A binder for this site on a Streptococcus DUF6287 domain-containing protein faces a mixed chemical problem: strands and loops present exposed backbone, small polar residues, aromatic rings and charges of both signs. An antibody Fv must cover the nonpolar surface while supplying partners for the polar groups it buries. All structures and binding outcomes described here are computed, and none is measured.

Target sequence: MDINAIKNGDFSSIEGKWSNGHGGEDLVFSKDGLIAPEKFKVDLAESEIVNEFLRARYSGPSFGVFIQFIPAGVRIPDETSMDGLISDASDISKDRILYRASFPVHNKPEQFLYRVD

Starting Fv, numbered sequentially along each chain: VH: EVQLLESGPGLVKPSQTLSLTCTVSGGSINDRYALFSWIRQHPGKGLEWIGYIDYELMFAYNPSLKSRVAMSVDTSKNQFSLTLSSVTAADTAVYYCARFGPQRRFPHIWGQGTLVTVSS VL: DIQMTQSPSSLSASVGDRVTIACRASQSIDNKLNWYQQKPGKAPKLLIYAANKLQSGVPSRFSGSGSGTDFTLTISSVRPEDFATYFCQQNYNFPMTFGQGTKVDIK

In the starting model, CDR-H2 makes much of the contact. VH F59 and Y61 pair backbone to backbone with target G64 and S62, VH M58 lies against target V65, F66 and A101, and VH D54 hydrogen bonds to target S102. VH L35, F100 and R105 surround target F103, while VL K32 forms a salt bridge with target D83.

Against the starting design, VH D54Y+L57N+F59V+F100L is predicted to leave a far poorer binder. No reliable pose emerges. The original residues supply a hydrogen bond to target S102, a glancing contact with R57, and aromatic packing on S62 to G64 and on F103, respectively. Removing two rings and replacing a short acid plausibly undermines several anchors, but the effects cannot be separated.

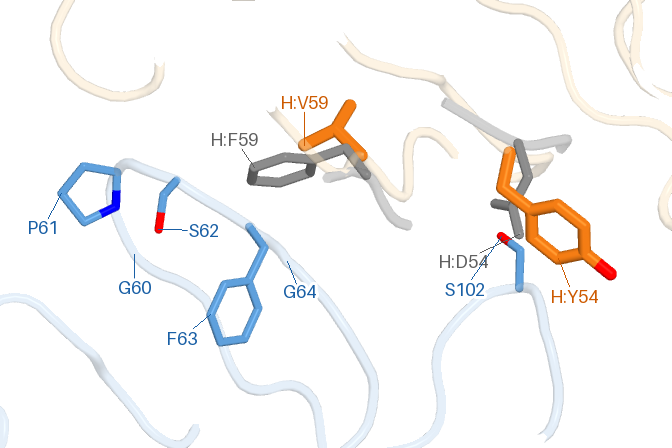
VH F59V and D54Y overlaid on the earlier pose near target G60 to G64 and S102, with old side chains gray, new ones orange and target residues blue. Throughout, dashed lines are the polar contacts of just the one model drawn; the text follows the consensus of the predictions, so the two can differ.

VH F59L alone is predicted to bind far worse than the starting design. The packing on target S62, F63 and G64 gives way to an uncertain pose. Leucine preserves hydrophobicity, which suggests that this backbone-rich patch needs the broad, flat face of a ring.

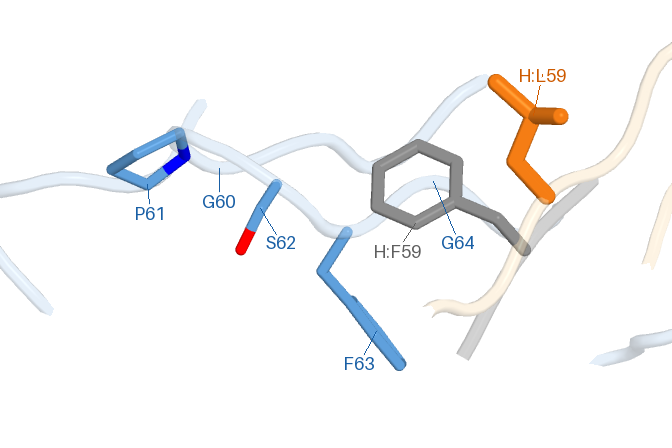
VH F59L beside target G60 to G64.

VL F94K makes the Fv bind about the same in the prediction. Neither side chain contacts the target steadily. Elsewhere, VH Y33 gains packing on target F103, and VH R32 gains a salt bridge with target E79 but approaches the like charge of target R100. The bridge from VL K32 to target D83 disappears. These shifts may offset one another, and the substitution is not kept.

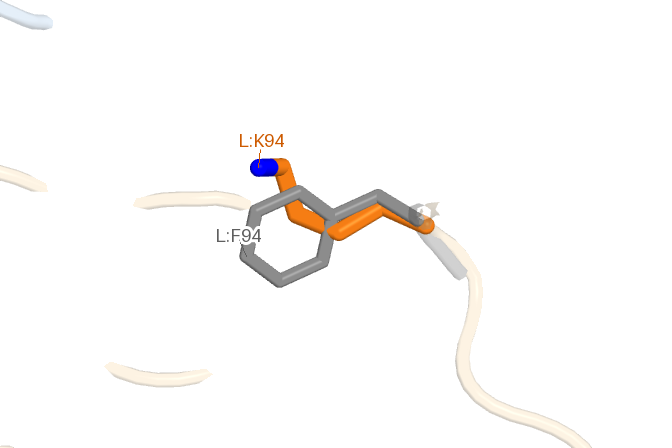
VL F94K, with the old binder overlaid on the new pose and no target residue near enough to draw.

With VH F59W, predicted affinity is gained. Tryptophan retains the packing on target S62, F63 and G64 and the backbone bond to G64, and extends to target P61. VH E56 also gains a salt bridge with target R55, although VH Y61 stops packing on target S62. The larger ring probably covers this loop more fully, consistent with the leucine result. This mutant becomes the best design so far.

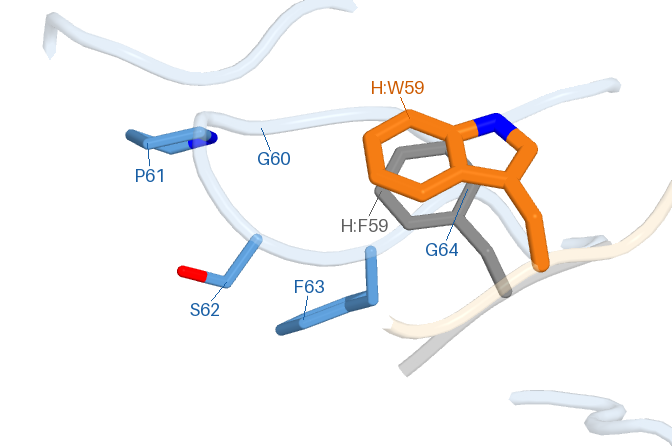
VH F59W beside target G60 to G64.

Once VH D54P is introduced, the Fv is expected to bind far more loosely. Aspartate both packs on and hydrogen bonds to target S102, whereas the mutant has no dependable pose. Proline cannot offer that side-chain bond and may also distort CDR-H2.

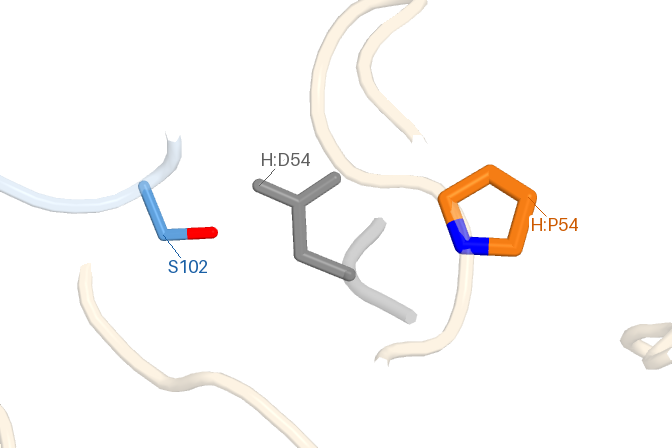
VH D54P beside target S102.

Between the best design so far and VH D54E, the prediction favors the former by a wide margin. Again, no convincing pose replaces the contact with target S102. Glutamate keeps the charge and adds only one methylene, so the exact reach of the carboxylate appears to matter.

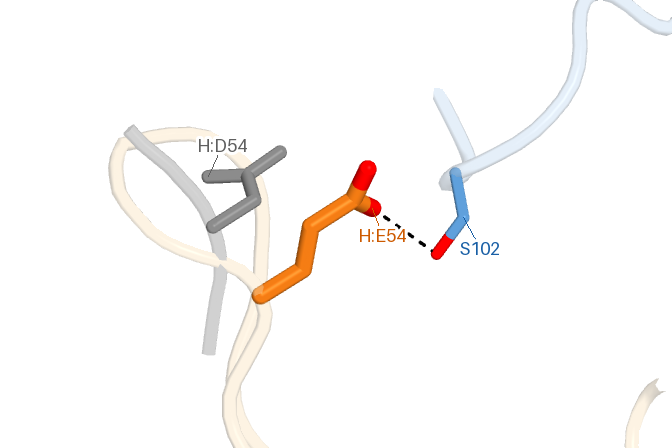
VH D54E beside target S102.

Against the best design so far, VH L57I is predicted to give a much poorer binder. Leucine only grazes target R57, while isoleucine forms a hydrogen bond to it involving backbone. VH Q103 gains packing on target M82, and VH Y52 loses packing on target S102. These modest changes do not explain so large a drop.

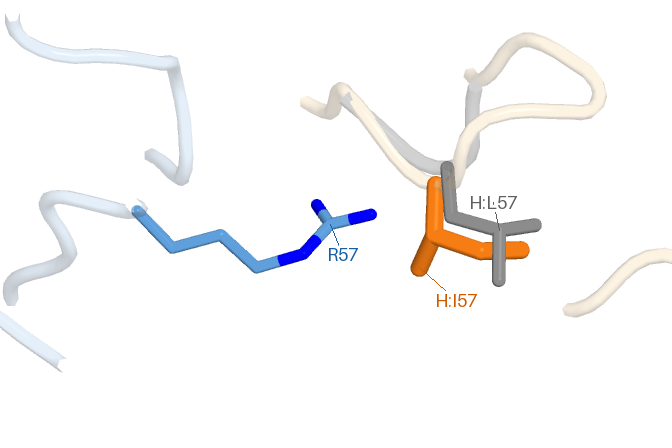
VH L57I beside target R57.

VH A60V binds better than the best design so far, according to the model. Both alanine and valine merely brush target S62 and F63, so direct contact does not account for the gain. Valine favors extended backbone and may steady the segment between VH W59 and Y61, which both pair with target backbone. The substitution is carried forward alongside F59W.

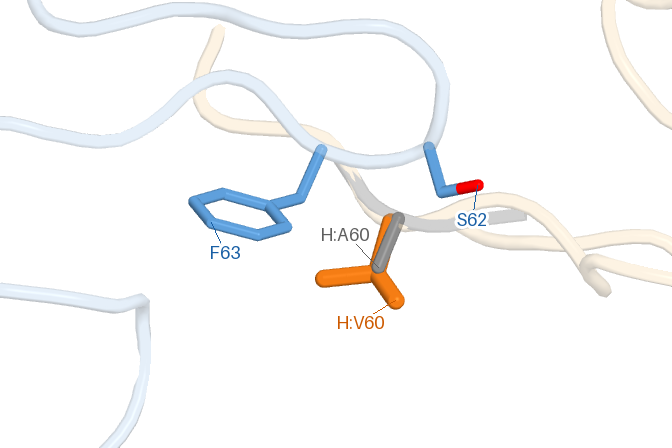
VH A60V beside target S62 and F63.

VH L35V+L57I+R104Y with VL F94I leaves predicted binding essentially unchanged. VH V35 keeps target F103 but loses S102, and VL I94 gives up the packing on target F103 that phenylalanine makes in the current design. VH Y52 also loses a hydrogen bond to target S102. In exchange, VH Y104 packs on target M82, which arginine only skims, and VH Q103 and R105 gain hydrogen bonds to the backbone of target M82 and P104. VH position 57 keeps its bond to target R57. Gains and losses seem to balance, and the cost of L57I appears to depend on context. None of these substitutions is kept from this mutant.

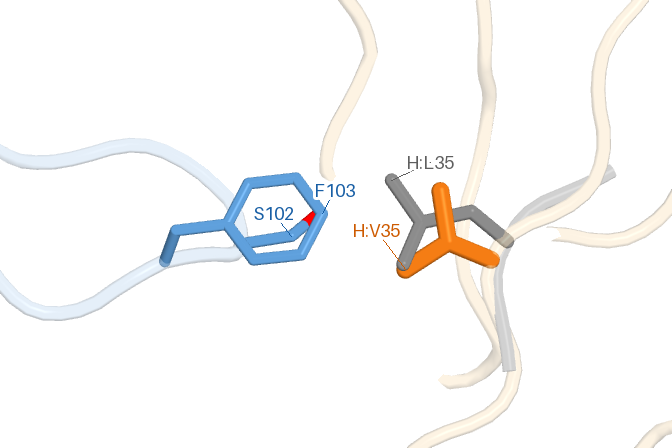
VH L35V beside target S102 and F103.

As a result of VH L35M+D54N+V60T+R105S, predicted affinity is lost. Target F103 loses packing from VH positions 35 and 105 and from VL F94, while VH N54 only grazes target S102, without the hydrogen bond. VH T60 gains packing on target F63, and VH R32 bridges to target E79. These additions apparently cannot repay the losses around S102 and F103, though no single substitution can be blamed.

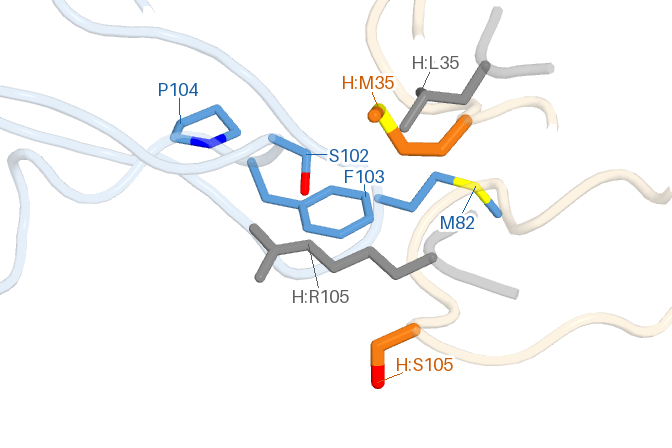
VH L35M and R105S near target M82, S102, F103 and P104.

Once VH Y33K+R104Y and VL Y49D+N93D are introduced, the Fv is expected to bind more tightly. VH position 104 touches target M82 only lightly before and after, and the other three make no steady contact. The new interaction is a salt bridge from the unchanged VH R105 to target D83. An indirect effect on loop placement or local charge is plausible, but its source is not isolated. All four substitutions enter the best design so far.

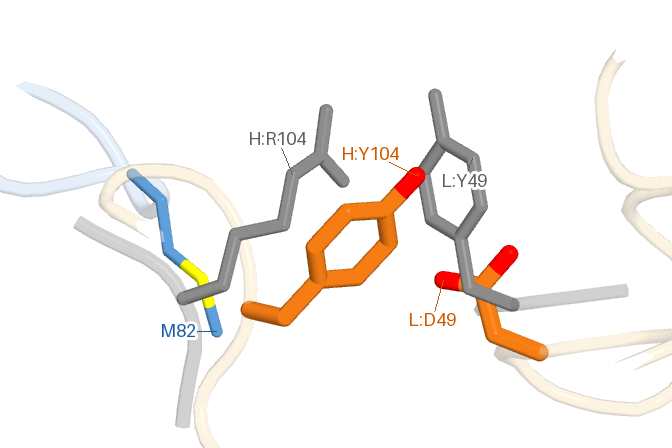
VH R104Y and VL Y49D, shown with target M82.

Of the best design so far and VH Y52D+Y61L+P102A+R105K, the former is by far the better predicted binder. VH Y52 packs on target S102 and hydrogen bonds to both its side chain and backbone, all of which the shorter aspartate loses. VH K105 retains target D83 and F103 but loses M82, and VH A102 drops a light contact with M82. VH L61 preserves the backbone bond to target S62. Loss of the tyrosine at VH 52 is a likely contributor, although it is not tested alone.

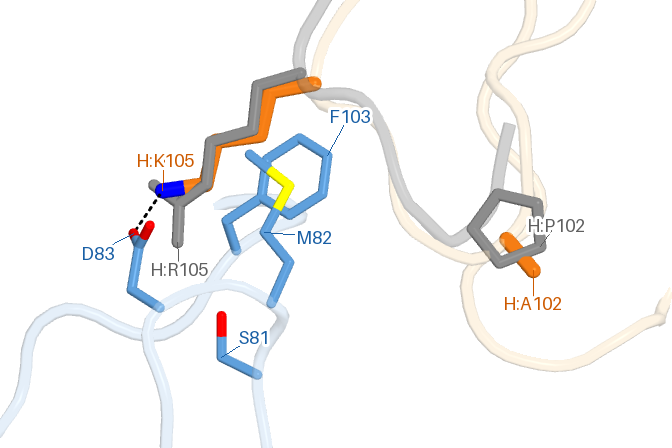
VH R105K and P102A near target S81, M82, D83 and F103.

Against the best design so far, VH Y61P is predicted to yield a far poorer binder. Tyrosine pairs with target S62 through its backbone, and the mutant has no trustworthy pose. Proline lacks an amide hydrogen and restricts the chain, so it probably disrupts a pairing that leucine preserves.

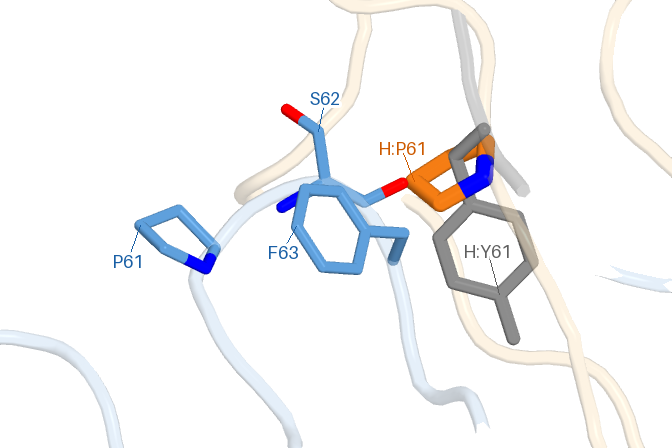
VH Y61P overlaid on the earlier pose beside target P61, S62 and F63.

VH L35Q is computed to bind worse than the best design so far. Glutamine still packs on target S102 but loses F103, as methionine does in the earlier combination. Leucine and valine both contact that ring, suggesting that a branched nonpolar side chain fits best.

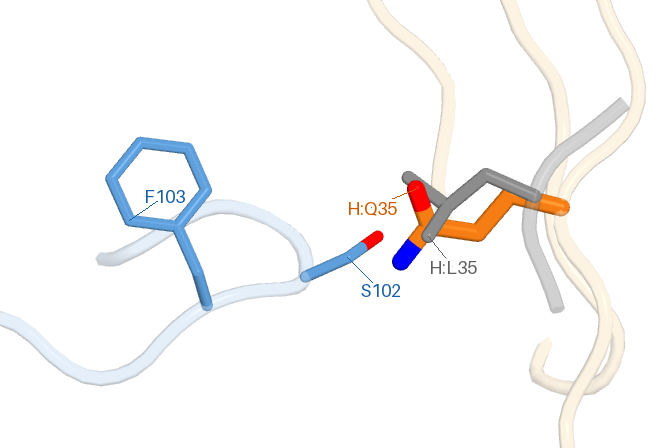
VH L35Q beside target S102 and F103.

The best design overall carries VH Y33K+F59W+A60V+R104Y and VL Y49D+N93D. It is predicted to bind far better than the starting Fv, with a confidently modelled interface.

Final sequence: VH: EVQLLESGPGLVKPSQTLSLTCTVSGGSINDRKALFSWIRQHPGKGLEWIGYIDYELMWVYNPSLKSRVAMSVDTSKNQFSLTLSSVTAADTAVYYCARFGPQYRFPHIWGQGTLVTVSS VL: DIQMTQSPSSLSASVGDRVTIACRASQSIDNKLNWYQQKPGKAPKLLIDAANKLQSGVPSRFSGSGSGTDFTLTISSVRPEDFATYFCQQNYDFPMTFGQGTKVDIK

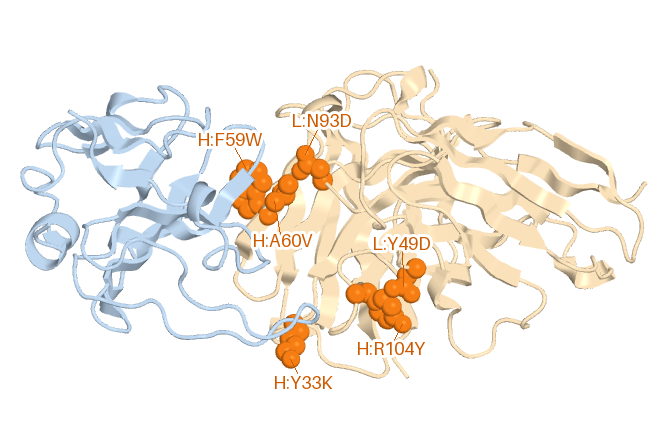
The final complex, with the target pale blue, the Fv pale orange and side chains that differ from the start as orange spheres.

For this target, the predictions favor a large aromatic at VH 59 across target P61 to G64, valine over alanine at VH 60, and intact backbone pairing from VH 59 and 61. Target S102 is best served by aspartate at VH 54 and tyrosine at VH 52. Target F103 is enclosed by nonpolar VH L35, VH F100 and VL F94, together with VH R105, which also reaches target M82 and D83. The favored design further retains VH M58 against target V65 and F66, and VH E56 opposite target R55. The predictions argue against a smaller aliphatic residue at VH 59, proline at VH 54 or 61, and glutamine at VH 35. Even conservative changes warrant caution in CDR-H2, where D54E and, on its own, L57I carry large predicted costs.